# Substitutions in an antibody Fv against a putative transcriptional regulator

The starting design was an antibody Fv modelled against a largely helical surface of a putative transcriptional regulator from Alphaproteobacteria. All structures, and all judgments of whether binding rose, fell or held, were computed rather than measured.

Target sequence: MPGLELDLETFEQKATEVADILRALANERRLMILCKLVEWGEANVTSLVEAVGLSQSALSQHLAKMRDEGIVTTRRESQTIWYRIADPRIEQLFGLLYELYCKQAKTDKSA

Starting design: VH: EVQLVQSGAEVKKPGASVKVSCKASGYTSTDDIVHWVRQAPGQGLEWIGGILPVIGTTVYRRKFQGRVTMTADTSTSTVYMELSSLRSEDTAVYYCARHDLSTSSEVWGQGTLVTVSS VL: DVQVTQSPSSLSASVGDRVTITCRSSQSLDYDDDDIFLSWYLHKPGKAPQLLIYEASKRASGVPDRFSGSGSGTDFTLTISSLQPEDFATYYCMQYDKDPDTFGQGTKVEIK

This is the structural model for those sequences.
């Protein structure tokens, strides 16, 4: 798994990038939203409000921040805006997090 | 700078309706939330509801559910609040406020006095 | 509904004083101390309310450095480090984490 020799400069750049990604995802509200986006593929504001228990204002603000940070992207269909995970690396990473923690949320209520 | 201009003061009788407009200067397509807030004489601020103007979704405080309707006309950058079945307790200054989701800036209208009296 | 309660209801202060106003939410407004949807407003008679602080601790554009917000969970504080003549007003906290948005009852800051 680990290489015998690491290019220190490349490793430091990648470590910084990974830390920034993890820092951007270290938000319980965002994790809840991203769980639903992984599960559904894409979603609109109305569906997400019903699913994650945030106010319309709070949800819209999280979605706007994640869009501006490049975590989610939008497409417009008539009068509906659909959100989905934009970055394939985040989608793949969060897909793993979803399998480990989010997939069982409806049946596991322990602390 | 974005400015919000509201429609003028209204005097209404109990049982009537009022429709207050809130026009934003200079925008046609923004990612924003518009809230309506009122202050009755001698009282604090009270949130009435909010609207996402681009998609038209609304949330209302329960006490106003069934009496309030908020709508948006994005072509004119105007949001409306209509309050029906007016009572004397609805006498207040009504404000609109626009929160920009990209910059987190917030602008308020000048307020609209609605007086409900017999 | 999430209720927010301010303390005190009113206070008297002199120019230059440090003023502290508290806001307590009936439910926690955060899970991880990030993106805490609580704001503070200033309101003077005959004028529209003015946003001072959003997300519990972020100053709105154009708001002087003497205004700061802090807190997490259920307990929040607005601090005015050195009160100025233009700061005599009524201050409100508002939570916007859960529908419906709710204001505190207000704190009137009066000149001593």
């Amino acid at each position: 798994m680990p290489g015998l020799e690491l290019d220190l400069e490349t490793f430091e750049q990648k470590a910084t990038e990974v830390a920034d990604i993890l820092r951007a995802l270290a938000n319980e509200r965002r994790l809840m939203i991203l769980c639903k986006l992984v599960e559904w593929g894409e979603a609109n504001v109305t569906s997400l409000v019903e699913a994650v228990g945030l106010s319309q204002s709070a949800l819209s603000q999280h979605l706007a921040k994640m869009r501006d940070e490049g975590i989610v992207t939008t497409r417009r269909e008539s009068q509906t805006i659909w959100y989905r995970i934009a970055d394939p690396r985040i989608e793949q990473l969060f897909g793993l997090l979803y399998e480990l923690y989010c997939k069982q949320a409806k049946t596991d209520k322990s602390a | 700078e974005v400015q919000l201009v509201q429609s003028g003061a209204e005097v209404k009788k109990p049982g009537a309706s009022v429709k207050v407009s809130c026009k934003a200067s200079g925008y046609t397509s923004t990612d924003d939330i518009v809230h309506w807030v009122r202050q009755a004489p001698g009282q604090g601020l009270e949130w009435i509801g909010g609207i996402l103007p681009v998609i038209g979704t609304t949330v209302y405080r329960r006490k106003f559910q069934g009496r309030v309707t908020m709508t948006a006309d994005t072509s004119t950058s105007t949001v409306y609040m209509e309050l029906s079945s007016l009572r004397s307790e609805d006498t207040a200054v009504y404000y609109c406020a626009r929160h920009d989701l990209s910059t987190s800036s917030e602008v308020w209208g000048q307020g609209t006095l609605v007086t409900v009296s017999s | 509904d999430v209720q927010v309660t301010q303390s005190p209801s009113s206070l008297s202060a002199s120019v230059g004083d440090r003023v502290t106003i508290t806001c307590r939410s009936s439910q926690s407004l955060d899970y991880d101390d990030d993106d805490i949807f609580l704001s503070w407003y200033l309101h003077k008679p005959g004028k529209a309310p003015q946003l001072l602080i959003y997300e519990a601790s972020k100053r709105a554009s154009g708001v002087p450095d003497r205004f700061s917000g802090s807190g997490s969970g259920t307990d929040f504080t607005l601090t005015i480090s050195s009160l100025q003549p233009e700061d005599f007003a009524t201050y409100y906290c508002m939570q916007y984490d859960k529908d419906p948005d709710t204001f505190g009852q207000g704190t009137k800051v009066e000149i001593k």

With each chain numbered sequentially, heavy-chain Ile33, Leu52 and Leu101 lay against the target helix around Gln56 to Gln61, and heavy-chain Asp31 formed a salt bridge with target Arg67. The acidic light-chain loops paired with target Arg29, Arg30 and Lys65.

## Heavy-chain serine in place of Ile55 and leucine in place of Ser102

These substitutions were predicted to make the Fv hold the target more tightly. Serine gave up isoleucine's packing against target Val45 and Ile81. Leucine, replacing a serine that hardly reached the target, settled against target Ala64, Lys65 and Asp68, which may have outweighed that loss. This became the working design.

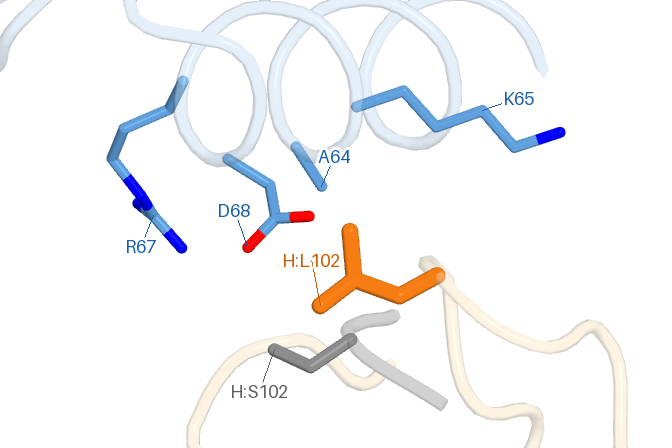
Leucine (orange) in place of heavy-chain Ser102 (gray), with target Ala64, Lys65, Arg67 and Asp68 (blue). Throughout, dashed lines are the polar contacts of just the one model drawn; the discussion ignores those that don't recur across predictions.

## Glycine in place of heavy-chain Ile51 and leucine in place of light-chain Asp99

Assessed for binding, this design was computed to be far weaker than the working design. No reliable pose emerged. Asp99 had touched target Ser55 and hydrogen-bonded to the target's Gln56 backbone, a bond beyond leucine's side chain; glycine may also have loosened its loop.

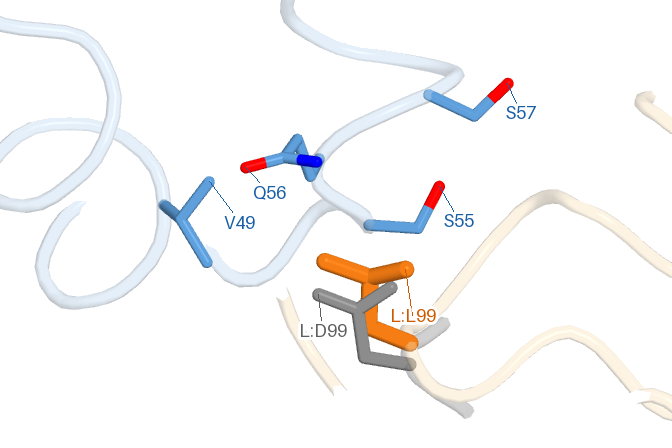
Leucine in place of light-chain Asp99, overlaid on the earlier pose, near target Ser55, Gln56 and Ser57.

## Isoleucine in place of heavy-chain Leu52 and leucine in place of light-chain Asp97

Against the working design, this pair tied on predicted binding and was not kept. Isoleucine preserved the contacts with target Val45 and Gln56. Leu97 lost the salt bridge to target Arg29 but retained the backbone hydrogen bond with target Ser55, suggesting that the charge was dispensable.

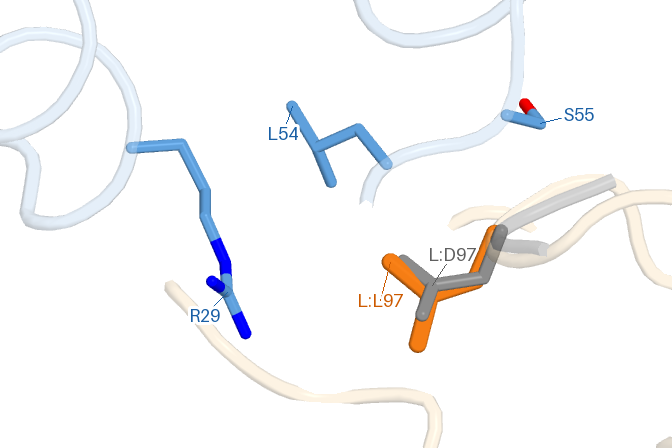
Leucine in place of light-chain Asp97, with target Arg29, Leu54 and Ser55.

## Heavy-chain glutamine in place of His99 and glycine in place of Ser104

With these substitutions, the complex was expected to be about as stable as before. Both original residues had only grazed target Gln61; glutamine brushed target Ser57, and glycine made no lasting contact. Neither was carried forward.

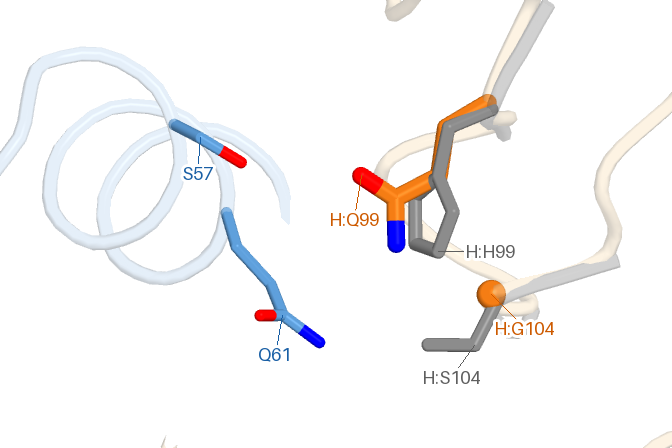
Glutamine and glycine in place of heavy-chain His99 and Ser104, with target Ser57 and Gln61.

## Light-chain tyrosine in place of Asp35 and histidine in place of Asp101

Predicted affinity was higher than the working design's. Tyrosine stayed against target His62 and exchanged hydrogen bonds with target Asn27 and Arg29 for bonding to target Arg30. Histidine hydrogen-bonded to target Ser57, whereas Asp101 had scarcely met the target. Either could have offset the lost salt bridge between light-chain Glu55 and target Lys65, and both entered the working design.

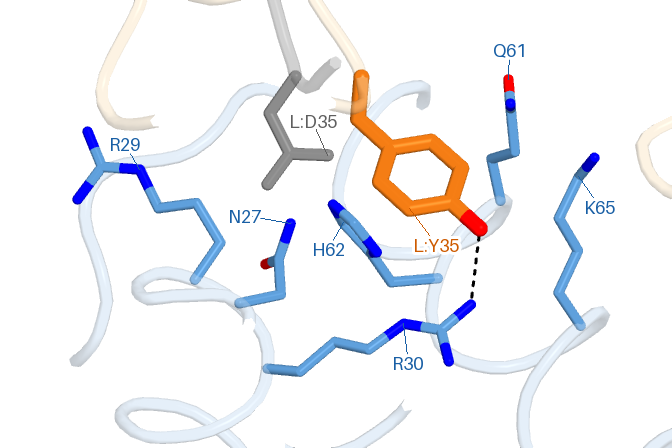
Tyrosine in place of light-chain Asp35, with target Asn27, Arg29, Arg30 and His62.

## Arginine in place of heavy-chain Leu101 and glutamine in place of light-chain Asp32

Put simply, the modelled Fv held on far less tightly. Leu101 had rested against target Ser60 and Gln61; arginine bonded to the Ser60 backbone but brought positive charge near target Arg67. Glutamine lost aspartate's hydrogen bonds to target Asn27 and Glu28. Repulsion and lost bonding plausibly both contributed.

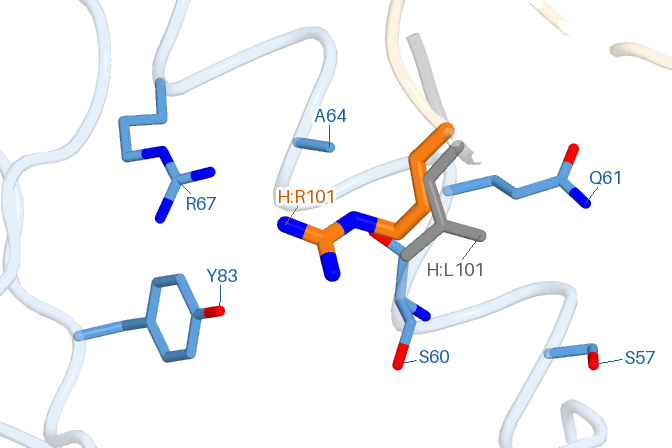
Arginine in place of heavy-chain Leu101, with target Ser60, Gln61, Ala64 and Arg67.

## Light-chain asparagine in place of Tyr35 and aspartate in place of Lys98

This design was predicted to bind far less strongly than the working design. Asparagine stayed beside target His62 but bonded to target Lys65 instead of Arg30. Aspartate removed a like charge near target Arg29, yet forfeited lysine's hydrogen bond to the target's Gly53 backbone. Better charge matching apparently could not replace the ring, that bond, or both.

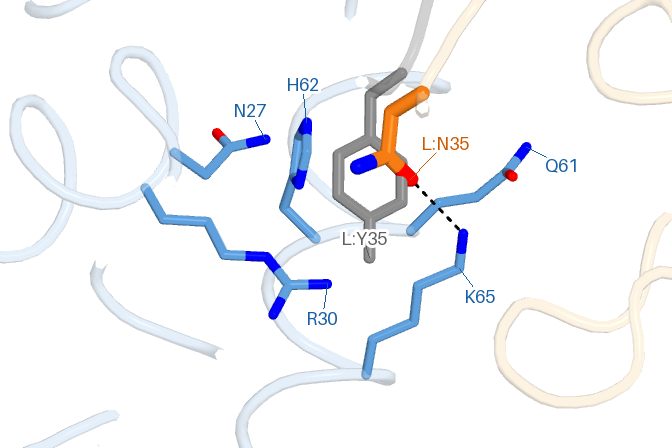
Asparagine in place of light-chain Tyr35, with target Arg30, His62 and Lys65.

## Heavy-chain alanine in place of Ile33 and tyrosine in place of Leu52

Against the working design, this pair lost heavily on computed binding. Ile33 had covered target Ser57, and Leu52 target Val45 and Gln56. Alanine may have left a gap and tyrosine may have crowded the helix, but the design could not be placed with confidence.

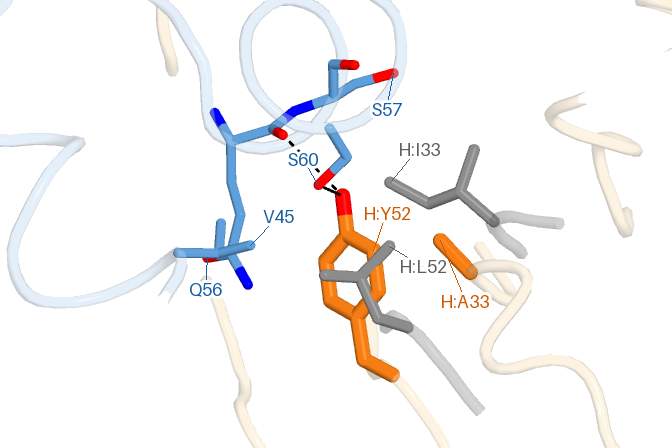
Alanine and tyrosine in place of heavy-chain Ile33 and Leu52, with target Val45, Gln56, Ser57 and Ser60.

## Aspartate in place of heavy-chain Thr57 and leucine in place of light-chain Asp97

Once the Fv acquired these substitutions, the complex was predicted to be more stable. The local contacts did not explain why: Asp57, like threonine, only skimmed target Thr46 and Gln56, and Leu97 kept the backbone bond to target Ser55. Elsewhere, heavy-chain Leu52, Ser55 and Leu102 gained contacts, while light-chain Tyr35 lost its bond to target Arg30. Both substitutions joined the working design.

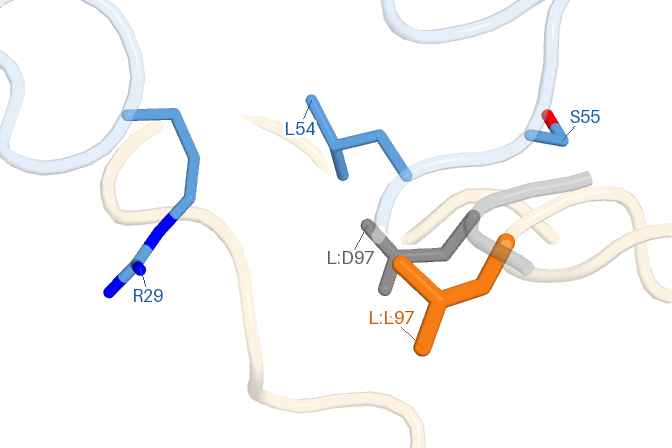
Leucine in place of light-chain Asp97, with target Arg29, Leu54 and Ser55.

## Light-chain leucine in place of Tyr31 and glutamate in place of Asp33

Modelled affinity was similar to that of the working design, which was retained. Leucine still lay against target Arg29 but shed tyrosine's hydrogen bonds and its contact with target Gly53 and Leu54. Glutamate reproduced aspartate's contacts with target Asn27 and Glu28.

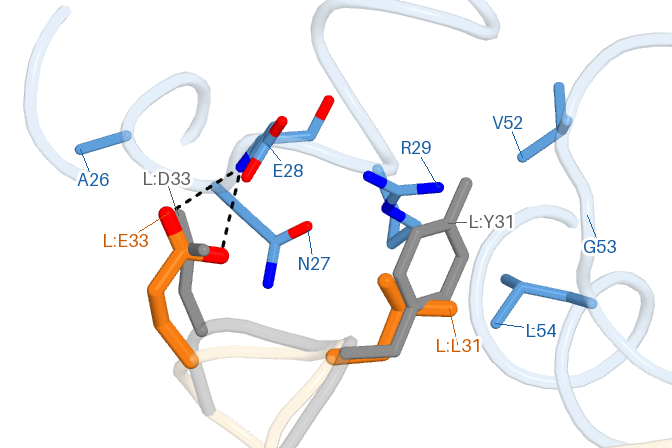
Leucine and glutamate in place of light-chain Tyr31 and Asp33, with target Asn27 to Arg29 and Val52 to Leu54.

## Light-chain aspartate in place of Tyr31 and alanine in place of Glu55

This pair was predicted to loosen the Fv's hold. Aspartate bonded to target Asn27 and His62 but abandoned the packing against target Arg29 that tyrosine and leucine had shared. Alanine lost the hydrogen bond to target Gln61. Either loss could have been responsible.

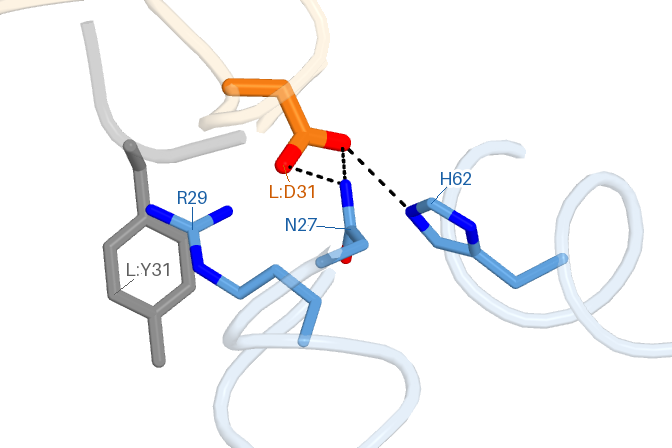
Aspartate in place of light-chain Tyr31, with the earlier binder overlaid on the new pose, near target Asn27, Arg29 and His62.

## Heavy-chain alanine in place of Thr30 and asparagine in place of Asp57

Computed binding was weaker for this design than for the working design. Alanine lost only a glancing contact with target Arg67, and asparagine gained hydrogen bonds to target Thr46 and Gln56. These changes offered little explanation, although heavy-chain Leu101 also came away from target Ala64.

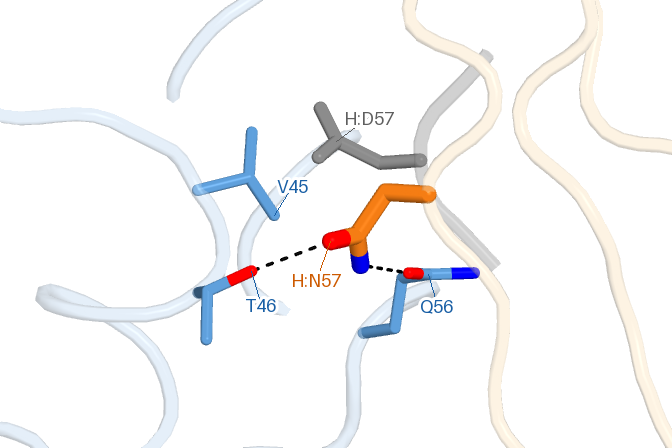
Asparagine in place of heavy-chain Asp57, with target Val45, Thr46 and Gln56.

## Heavy-chain threonine in place of Ile33 and valine in place of Thr58

This design fell far behind the working design on predicted binding. Smaller, polar threonine hardly reached target Ser57, which isoleucine had covered, and heavy-chain Leu52 and light-chain Tyr31 also lost contacts. Valine gave up only a faint touch on target Gln56, making position 33 the likelier cause.

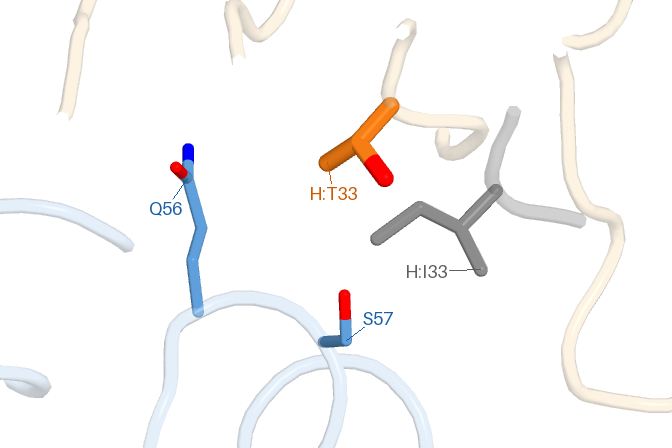
Threonine in place of heavy-chain Ile33, with target Gln56 and Ser57.

## Heavy-chain asparagine in place of Asp57 and tryptophan in place of Leu101

With this pair, the complex was expected to be far less stable. No dependable pose was found. Leucine had fitted against target Ser60, Gln61 and Ala64, where tryptophan was perhaps too bulky, though Asn57 may also have contributed.

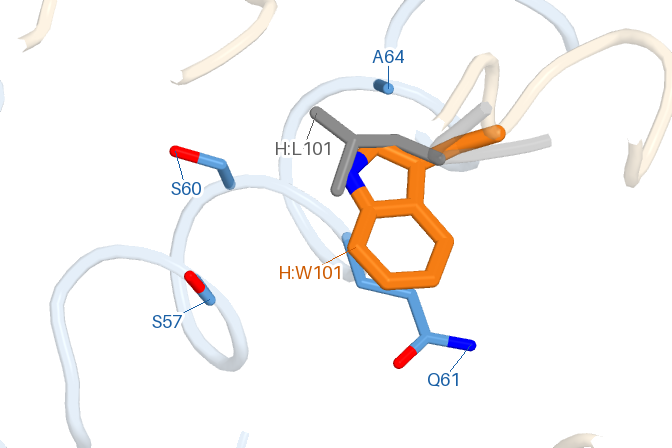
Tryptophan in place of heavy-chain Leu101, with target Ser57, Ser60, Gln61 and Ala64.

## The final design and what the target favored

The best design carried heavy-chain Ser55, Asp57 and Leu102 with light-chain Tyr35, Leu97 and His101. It was predicted to bind far better than the starting design, with a confidently modelled interface.

Final design: VH: EVQLVQSGAEVKKPGASVKVSCKASGYTSTDDIVHWVRQAPGQGLEWIGGILPVSGDTVYRRKFQGRVTMTADTSTSTVYMELSSLRSEDTAVYYCARHDLLTSSEVWGQGTLVTVSS VL: DVQVTQSPSSLSASVGDRVTITCRSSQSLDYDDDYIFLSWYLHKPGKAPQLLIYEASKRASGVPDRFSGSGSGTDFTLTISSLQPEDFATYYCMQYLKDPHTFGQGTKVEIK

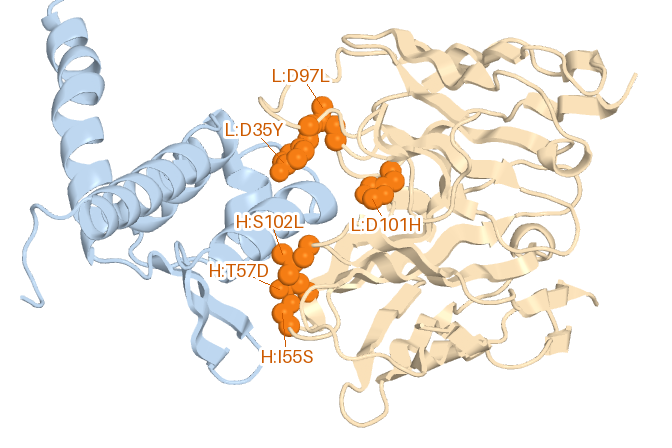
The final complex, with the target pale blue, the binder pale orange and side chains differing from the start as orange spheres.

Because substitutions came in pairs, individual preferences remained inferences. The predictions favored medium-sized aliphatic side chains at heavy-chain positions 33, 52, 101 and 102, lining the target helix from Gln56 to Asp68, with heavy-chain Asp31 pairing with target Arg67. Aspartate appeared preferable to asparagine at heavy-chain position 57.

On the light-chain side, they favored tyrosine or leucine at 31 against target Arg29, tyrosine at 35 against target His62, and hydrogen-bonding side chains at Asp32, Glu55, Lys98 and Asp99. Light-chain position 97 bonded through its backbone and needed no charge. The predictions weighed against shrinking heavy-chain Ile33, placing large rings at heavy-chain 52 or 101, bringing positive charge near target Arg67, and removing the bonds from light-chain 32, 98 and 99 to the target's backbone.